Designing a nanobody against a DUF1566 domain-containing protein

The target is a DUF1566 domain-containing protein from Betaproteobacteria: MSTRAQWESENLKSGEIYAGLILGKNGPDHHLILLPGEAENLTFAQANEWAKEAGGELPSRREQSLLFANCKDQFQPRWYWSSEQHAANGSCAWMQDFDDGDQNNSHKGGEFRARAVRRVTI

The starting nanobody, numbered sequentially along its chain, is: QVQLVESGGGLVQPGGSLRLSCAASGFTFSDYAMIWVRQAPGKGPEWIAYIFKKITSQRDDSTKGRFTISRDNAKNTLYLQMTSLKPEDTALYYCARISKGPNGPDYRGPGTQVTVSS

Computed backbone of the complex, before any changes:
């Protein structure tokens, strides 16, 4: 019996998928869990609100990279909002294309897809 | 005290239709997002559809366009209308409530079996 299977049986809730471990840079590590539900045609603000109502948050860019590596089949080959605003341009936010894993930014008024995650700190 | 109980499953032929119900009690039903999830033998659980207030979403897979989630807040009941059923839709179907924090789903029902077979 794999250690991952045991962890999943003890920690995953209805419809959730384990995405892997995120190593902390200035804080604790966490397990990343992909939540059920998705939405399309959302602005950045709408995507953040939707993620909260789905029981979680939008993923960071690092988390989106992990989701691409481990959970690509759970996404459409389209752009999905991350939680991250562009540091130099507050009218833009980051997103990832789940077709090829590319990350770029767009105006927050653009309409893209969203999925939500939750985190279990180690 | 939170309770979710599904019904409406059964044996149906390919191409058939079913409407599943999820009766909710022990909480203010209208305040919560709800989901339908299915689990086939030997597979992990798959979310199918999500609803909160008037906002719905559906997993973009082979069920899109065939399954419709809805709710009746006056009856504290969640529904899944299933049409054009296929053998691969055979699974245990259950509803779950989404928590109001960043904690994902919190309660689920025992499920109702749907079997699509000639």
């Amino acid at each position: 019996m794999s250690t991952r299977a045991q962890w999943e049986s003890e920690n995953l809730k209805s419809g959730e998928i384990y995405a892997g471990l995120i190593l902390g840079k200035n804080g604790p590590d966490h397990h990343l869990i992909l939540l059920p539900g998705e939405a399309e045609n959302l602005t950045f603000a709408q995507a953040n609100e939707w993620a909260k109502e789905a029981g979680g948050e939008l993923p960071s860019r690092r988390e989106q990279s992990l989701l691409f590596a481990n959970c690509k089949d759970q996404f459409q080959p389209r752009w999905y909002w991350s939680s991250e605003q562009h540091a130099a341009n507050g009218s833009c936010a980051w997103m990832q294309d789940f077709d090829d894993g590319d990350q770029n930014n767009s105006h927050k008024g653009g309409e893209f897809r969203a999925r939500a995650v939750r985190r279990v700190t180690i | 005290q939170v309770q979710l109980v599904e019904s409406g499953g059964g044996l149906v032929q390919p191409g058939g239709s079913l409407r599943l119900s999820c009766a909710a009690s022990g909480f203010t039903f209208s305040d919560y997002a709800m989901i339908w999830v299915r689990q086939a033998p030997g597979k992990g659980p798959e979310w199918i559809a999500y609803i909160f207030k008037k906002i719905t979403s559906q997993r973009d897979d082979s069920t899109k366009g065939r399954f419709t989630i809805s709710r009746d807040n006056a009856k504290n009941t969640l529904y899944l209308q299933m049409t054009s059923l296929k053998p691969e839709d055979t699974a245990l179907y259950y509803c779950a409530r989404i928590s109001k924090g960043p904690n994902g789903p919190d309660y689920r029902g025992p499920g109702t079996q749907v079997t699509v077979s000639s």

Every structure and binding outcome described here is a computational prediction, not a measurement.

Trial 1. Problem: Binder framework residue A96 only grazes target S14. Is the swap A96F affinity-enhancing, affinity-reducing or neutral? Solution: It is predicted to be strongly affinity-reducing, so A96 stays. No reliable binding pose emerges, perhaps because a phenyl ring needs much more room than alanine's methyl group.

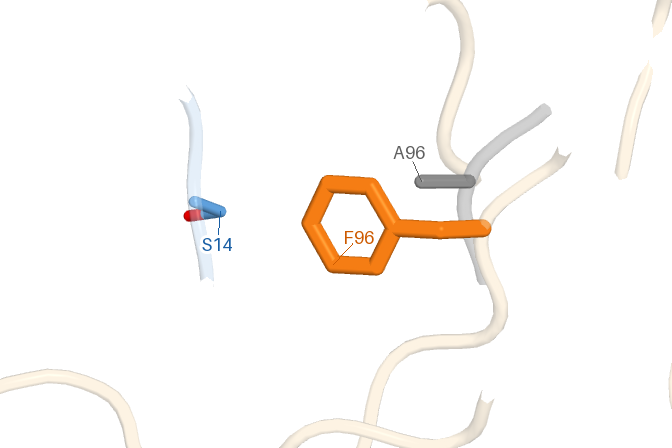
A96F near target S14, with the old side chain in gray, the new one in orange and the target in blue. In every panel, a dashed line is a polar contact in that particular model; the text goes by what most predictions agree on, which may be fewer bonds.

Trial 2. Problem: F52, in the binder's CDR2 loop, rests against target E53. Is binding worse or better with F52S? Solution: Predicted binding is far worse, and the swap is dropped. The binder can no longer be placed with confidence, which suggests that a small, polar serine cannot replace the broad surface the ring offers E53.

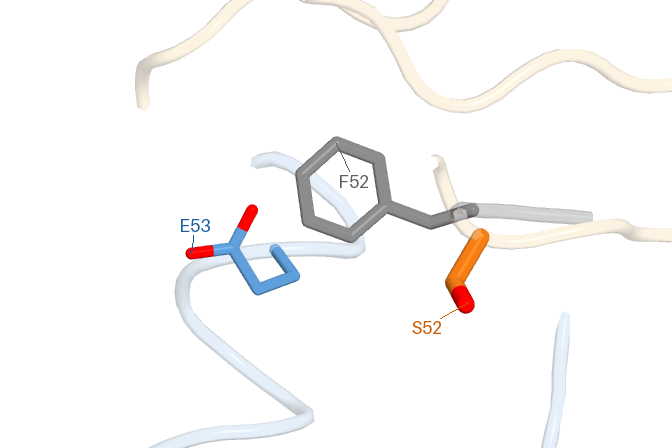
F52S laid onto the earlier design's pose, beside target E53.

Trial 3. Problem: Binder S57, in CDR2, lies against target E38 and hydrogen-bonds to its backbone. How does S57A alter recognition of the target? Solution: Predicted recognition is about the same, and S57 is retained. Alanine keeps the packing but loses the hydrogen bond, while binder Y50 gains one to target W50. Either the serine's bond matters little or the new one makes up for it.

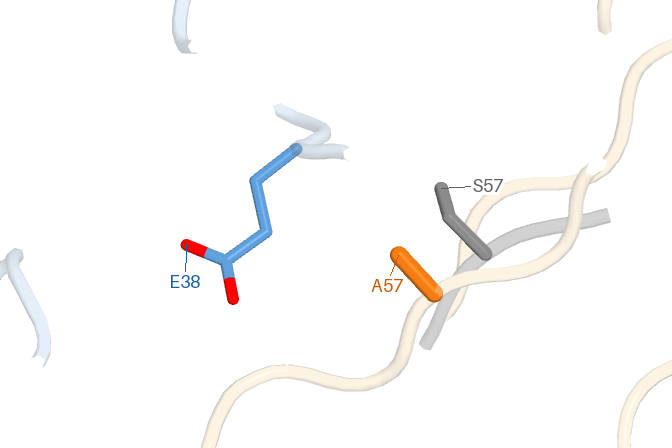
S57A beside target E38.

Trial 4. Problem: R59, in the binder's CDR2, makes only slight contact with target Q74. Does R59S raise affinity, lower it or leave it alone? Solution: Computed affinity falls sharply, so the arginine stays. The variant has no dependable pose, a larger effect than that faint contact can explain.

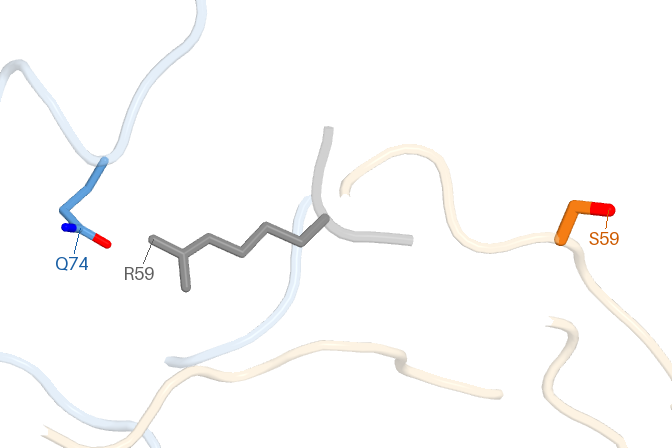
R59S overlaid on the earlier design's pose, with target Q74.

Trial 5. Problem: P105, in the binder's CDR3 loop, nestles among target K13, S14, E16 and P36. Is binding worse or better with P105E? Solution: It is modelled as much worse, and proline is kept. No convincing complex forms. Glutamate gives up the ring that restrains the backbone and would bring a negative charge near target E16, either of which could be responsible.

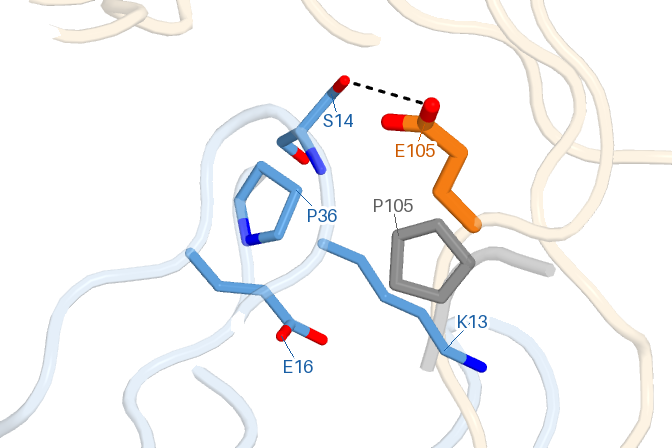
P105E among target K13, S14, E16 and P36.

Trial 6. Problem: Binder Q58, in CDR2, brushes target E38. What does Q58P do to recognition? Solution: Recognition is predicted to worsen, so Q58 remains. The pose becomes uncertain. Proline restricts backbone angles and has no amide hydrogen to donate, so it may distort the stretch that holds neighbouring binder S57 against E38.

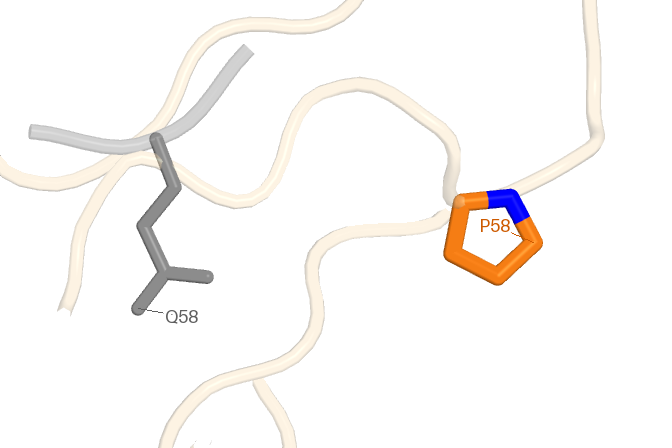
Q58P laid onto the earlier design's pose, with no target residue close enough to draw.

Trial 7. Problem: Y50, in the binder's CDR2, sits against target G37 and A54. Is Y50N affinity-enhancing, affinity-reducing or neutral? Solution: It is predicted to enhance affinity and becomes the best design so far. Asparagine only skims target G37, E38 and W50, while binder P45 gains contact with target G15. Removing the bulky tyrosine may let the binder settle differently, though the contacts do not clearly explain the gain.

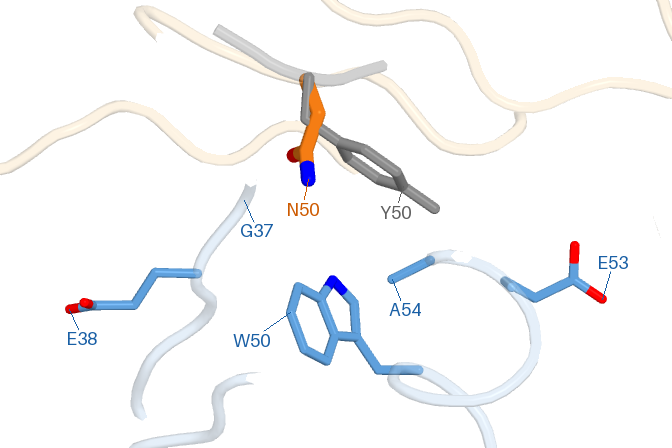
Y50N with target G37, E38, W50, E53 and A54.

Trial 8. Problem: Binder I98, in CDR3, leans on target A54. Is binding worse or better when I98V is added to the best design so far? Solution: Neither; predicted binding is essentially unchanged, and I98 stays. Valine still reaches A54, so isoleucine's extra carbon appears dispensable.

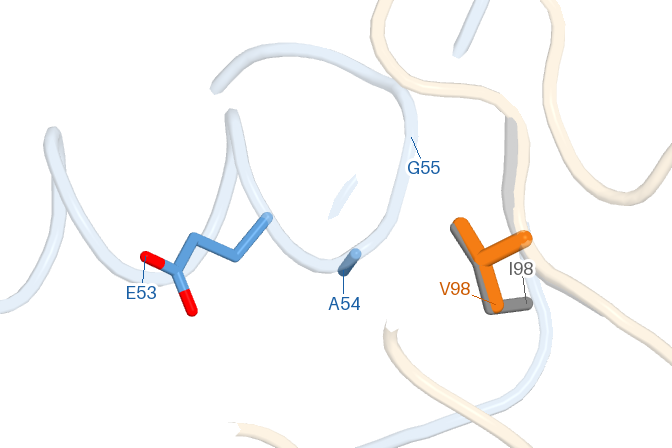
I98V next to target E53, A54 and G55.

Trial 9. Problem: The binder's new N50 is in loose contact with target G37, E38 and W50. How does N50F change recognition? Solution: Modelled recognition improves, making this the best design so far. Phenylalanine packs against target G37, W50 and A54, although binder P45 loses its contact with target G15 and binder R59 loses a hydrogen bond to target Q74. This largely nonpolar patch seems to suit a ring without tyrosine's hydroxyl, which may be awkward to accommodate.

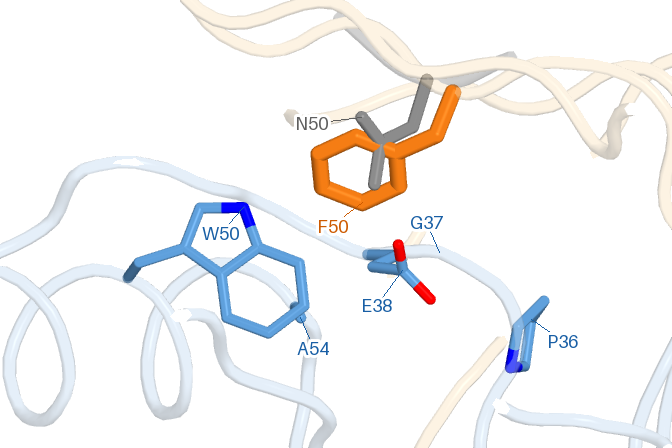
N50F with target P36, G37, E38, W50 and A54.

Trial 10. Problem: Binder I98 still rests on target A54. Does I98R strengthen affinity, weaken it or make no difference? Solution: It is expected to weaken affinity greatly and is discarded. The binder finds no well-defined position. Since valine is tolerated here, the likely trouble is fitting a long, charged side chain where a compact, nonpolar one meets alanine.

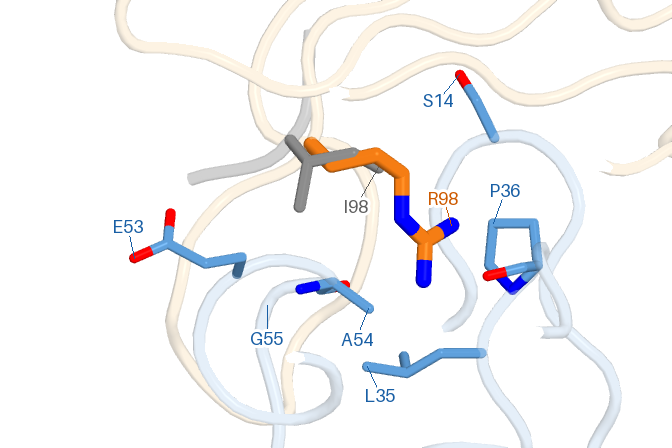
I98R overlaid on the earlier design's pose, with target S14, L35, P36, E53, A54 and G55.

Trial 11. Problem: Binder F50 covers target G37, W50 and A54. Is binding worse or better with F50S? Solution: Computed binding is far worse, so F50 is kept. Serine just reaches target G37. Binder P45 picks up target G15 and binder F52 picks up target W50 and A54, while binder V37 loses target S14. Lost ring packing probably contributes, but size cannot be the whole story, since the small asparagine outperforms tyrosine here.

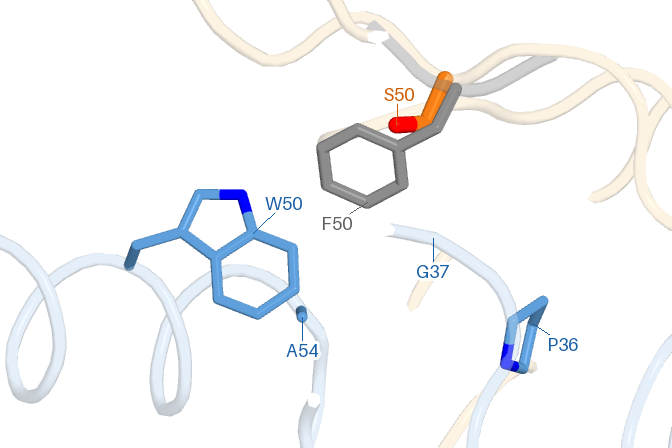
F50S with target P36, G37, W50 and A54.

Trial 12. Problem: In the best design so far, CDR2 residue I55 packs against target W50. How does I55V affect recognition? Solution: Predicted recognition worsens, and isoleucine stays. Valine makes no lasting contact with the target, probably because it is too short to reach the tryptophan. The same trim that is tolerated at binder position 98 has a cost here.

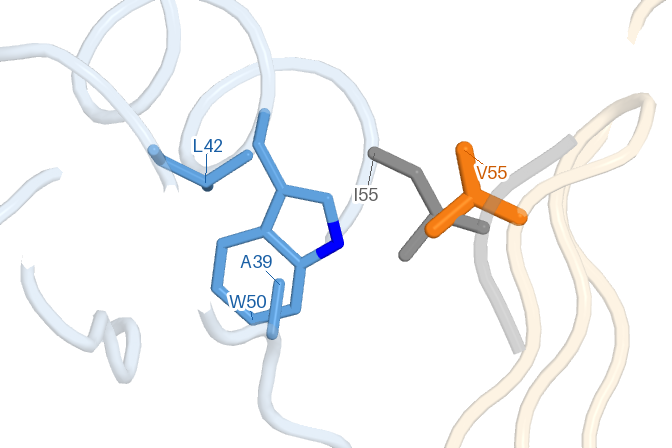
I55V near target A39, L42 and W50.

Trial 13. Problem: Binder G104, in CDR3, forms a backbone-to-backbone hydrogen bond with target G55. Is G104Y affinity-enhancing, affinity-reducing or neutral? Solution: It is predicted to reduce affinity severely, so glycine remains. No trustworthy pose is found. The close approach of the backbones may depend on glycine's flexibility and leave no space for a ring.

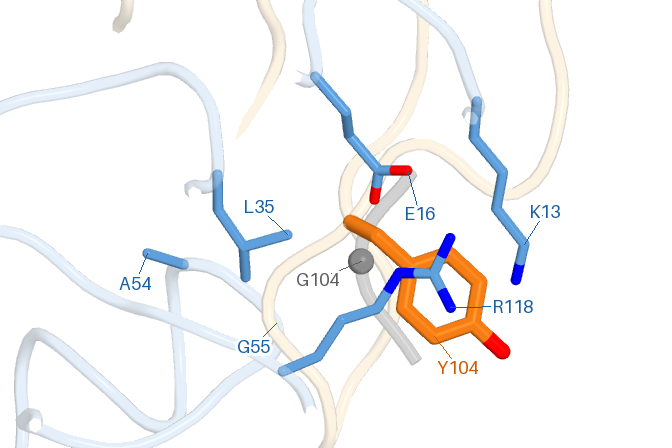
G104Y laid onto the earlier design's pose, with target K13, E16, L35, A54, G55 and R118.

Trial 14. Problem: A33, in the binder's CDR1 loop, lightly touches target E53. Is binding worse or better with A33G? Solution: Modelled binding is much worse, and A33 is retained. The arrangement of the complex becomes uncertain. So slight a contact does not account for this, though glycine could loosen the binder's local structure.

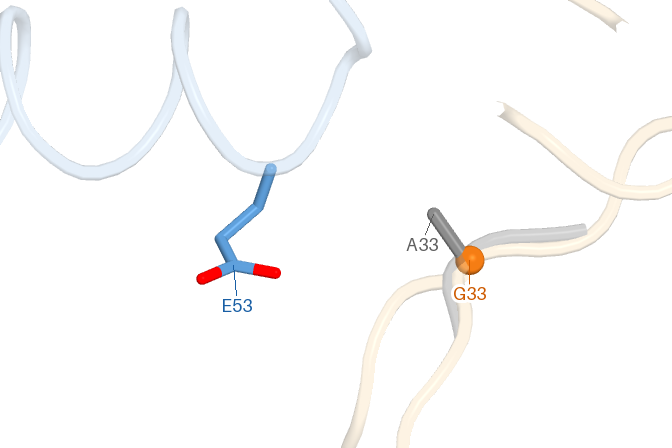
A33G overlaid on the earlier design's pose, beside target E53.

Trial 15. Problem: Binder N103, in CDR3, uses its backbone to hydrogen-bond with target K13 and with the backbone of target G55. How does N103H alter recognition? Solution: Recognition is predicted to improve, and H103 joins F50 in the best design so far. Histidine makes the same backbone bonds, so the contacts leave the gain unexplained.

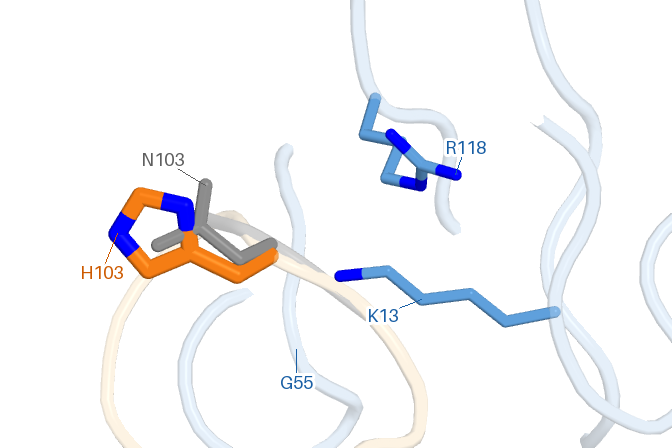
N103H with target K13, G55 and R118.

Trial 16. Problem: With H103 in place, binder F50 still lies against target G37, W50 and A54. Does F50S raise, lower or preserve affinity in this setting? Solution: Predicted affinity again drops steeply, and F50 stays. Serine keeps only a trace of contact with target G37, and target W50 gains binder F52 as a partner but loses binder I55. Histidine at 103 apparently cannot make up for trading the ring for serine.

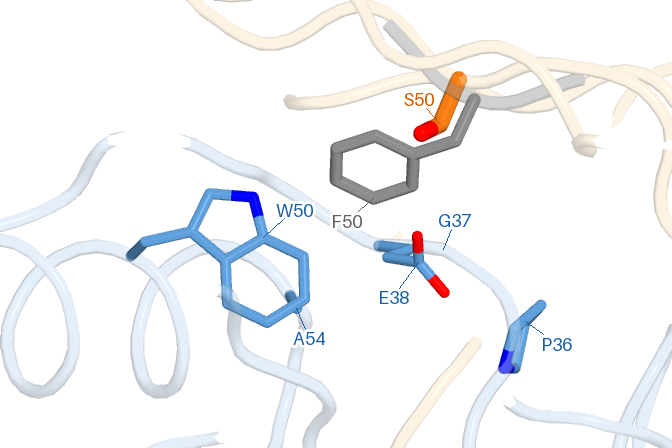
F50S with target P36, G37, E38, W50 and A54.

Trial 17. Problem: G101, in the binder's CDR3, makes glancing contact with target G55 and G56. Is binding worse or better with G101R? Solution: It is predicted to be far worse, so the swap is set aside. No clear binding pose emerges. The sparse contacts offer little explanation, but the loop may need a backbone shape that glycine adopts more easily.

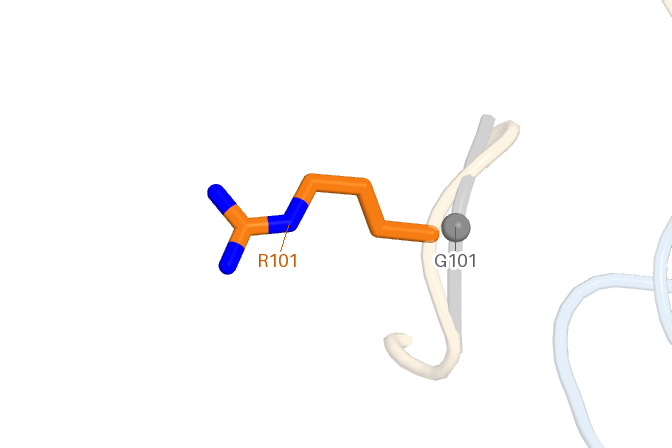
G101R, with no target residue near enough to be shown.

Trial 18. Problem: Binder R59, in CDR2, sits just within reach of target Q74. What does R59Y do to recognition? Solution: Computed recognition deteriorates greatly, and arginine is kept. As with serine, the binder cannot be positioned reliably. Both a small and an aromatic replacement fare badly, hinting that arginine's charge or flexible reach matters in a way the contacts do not reveal.

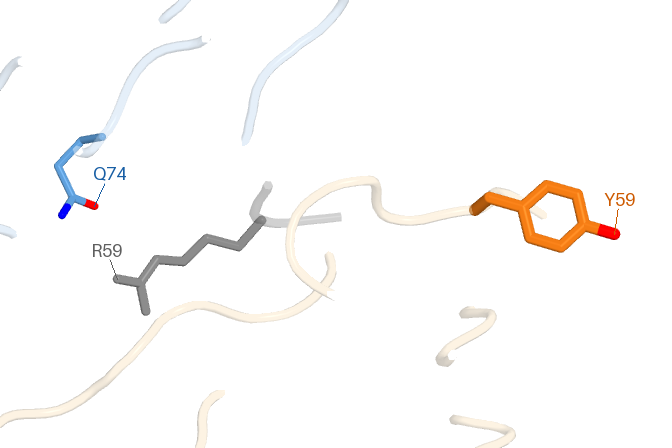
R59Y laid onto the earlier design's pose, with target Q74.

The best design overall carries Y50F/N103H, with position 50 reached by way of asparagine. It is predicted to bind far better than the starting nanobody, and its interface is modelled with moderate confidence.

Its sequence is: QVQLVESGGGLVQPGGSLRLSCAASGFTFSDYAMIWVRQAPGKGPEWIAFIFKKITSQRDDSTKGRFTISRDNAKNTLYLQMTSLKPEDTALYYCARISKGPHGPDYRGPGTQVTVSS

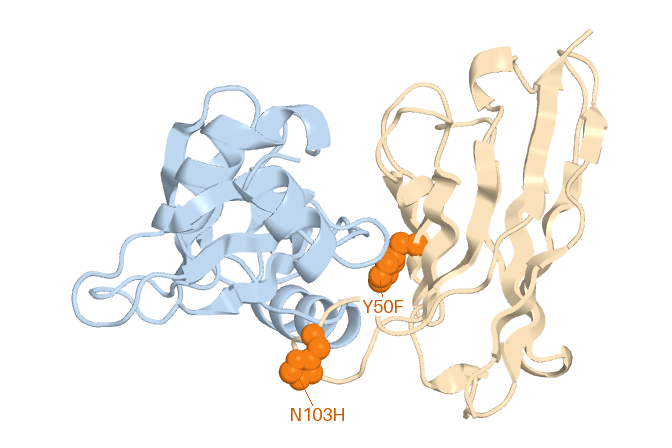
The whole final complex, with the target in pale blue, the binder in pale orange and the Y50F/N103H side chains as orange spheres.

What does this target want from a binder? The predictions favor nonpolar packing around target G37, W50 and A54. Phenylalanine is the best of the residues tried at binder position 50, supported by an aromatic F52 on target E53, an I55 long enough to reach target W50, and isoleucine or valine at position 98 against target A54. In CDR3 they favor histidine over asparagine at 103 and glycine at 104, whose backbones bond to target G55, along with P105 against target K13, S14, E16 and P36.

The modelled interface also includes binder I35 and W47 on target P36, binder V37 and Y94 on target S14, and binder D60 bonded to target Q76, though no trial tests these positions. Against target E38, serine or alanine serves at binder position 57.

The predictions argue against serine at binder positions 50 and 52, bulky replacements for A96, G101 and G104, the charged swaps I98R and P105E, and proline at 58. They also favor keeping binder A33 and R59, however little these appear to touch the target.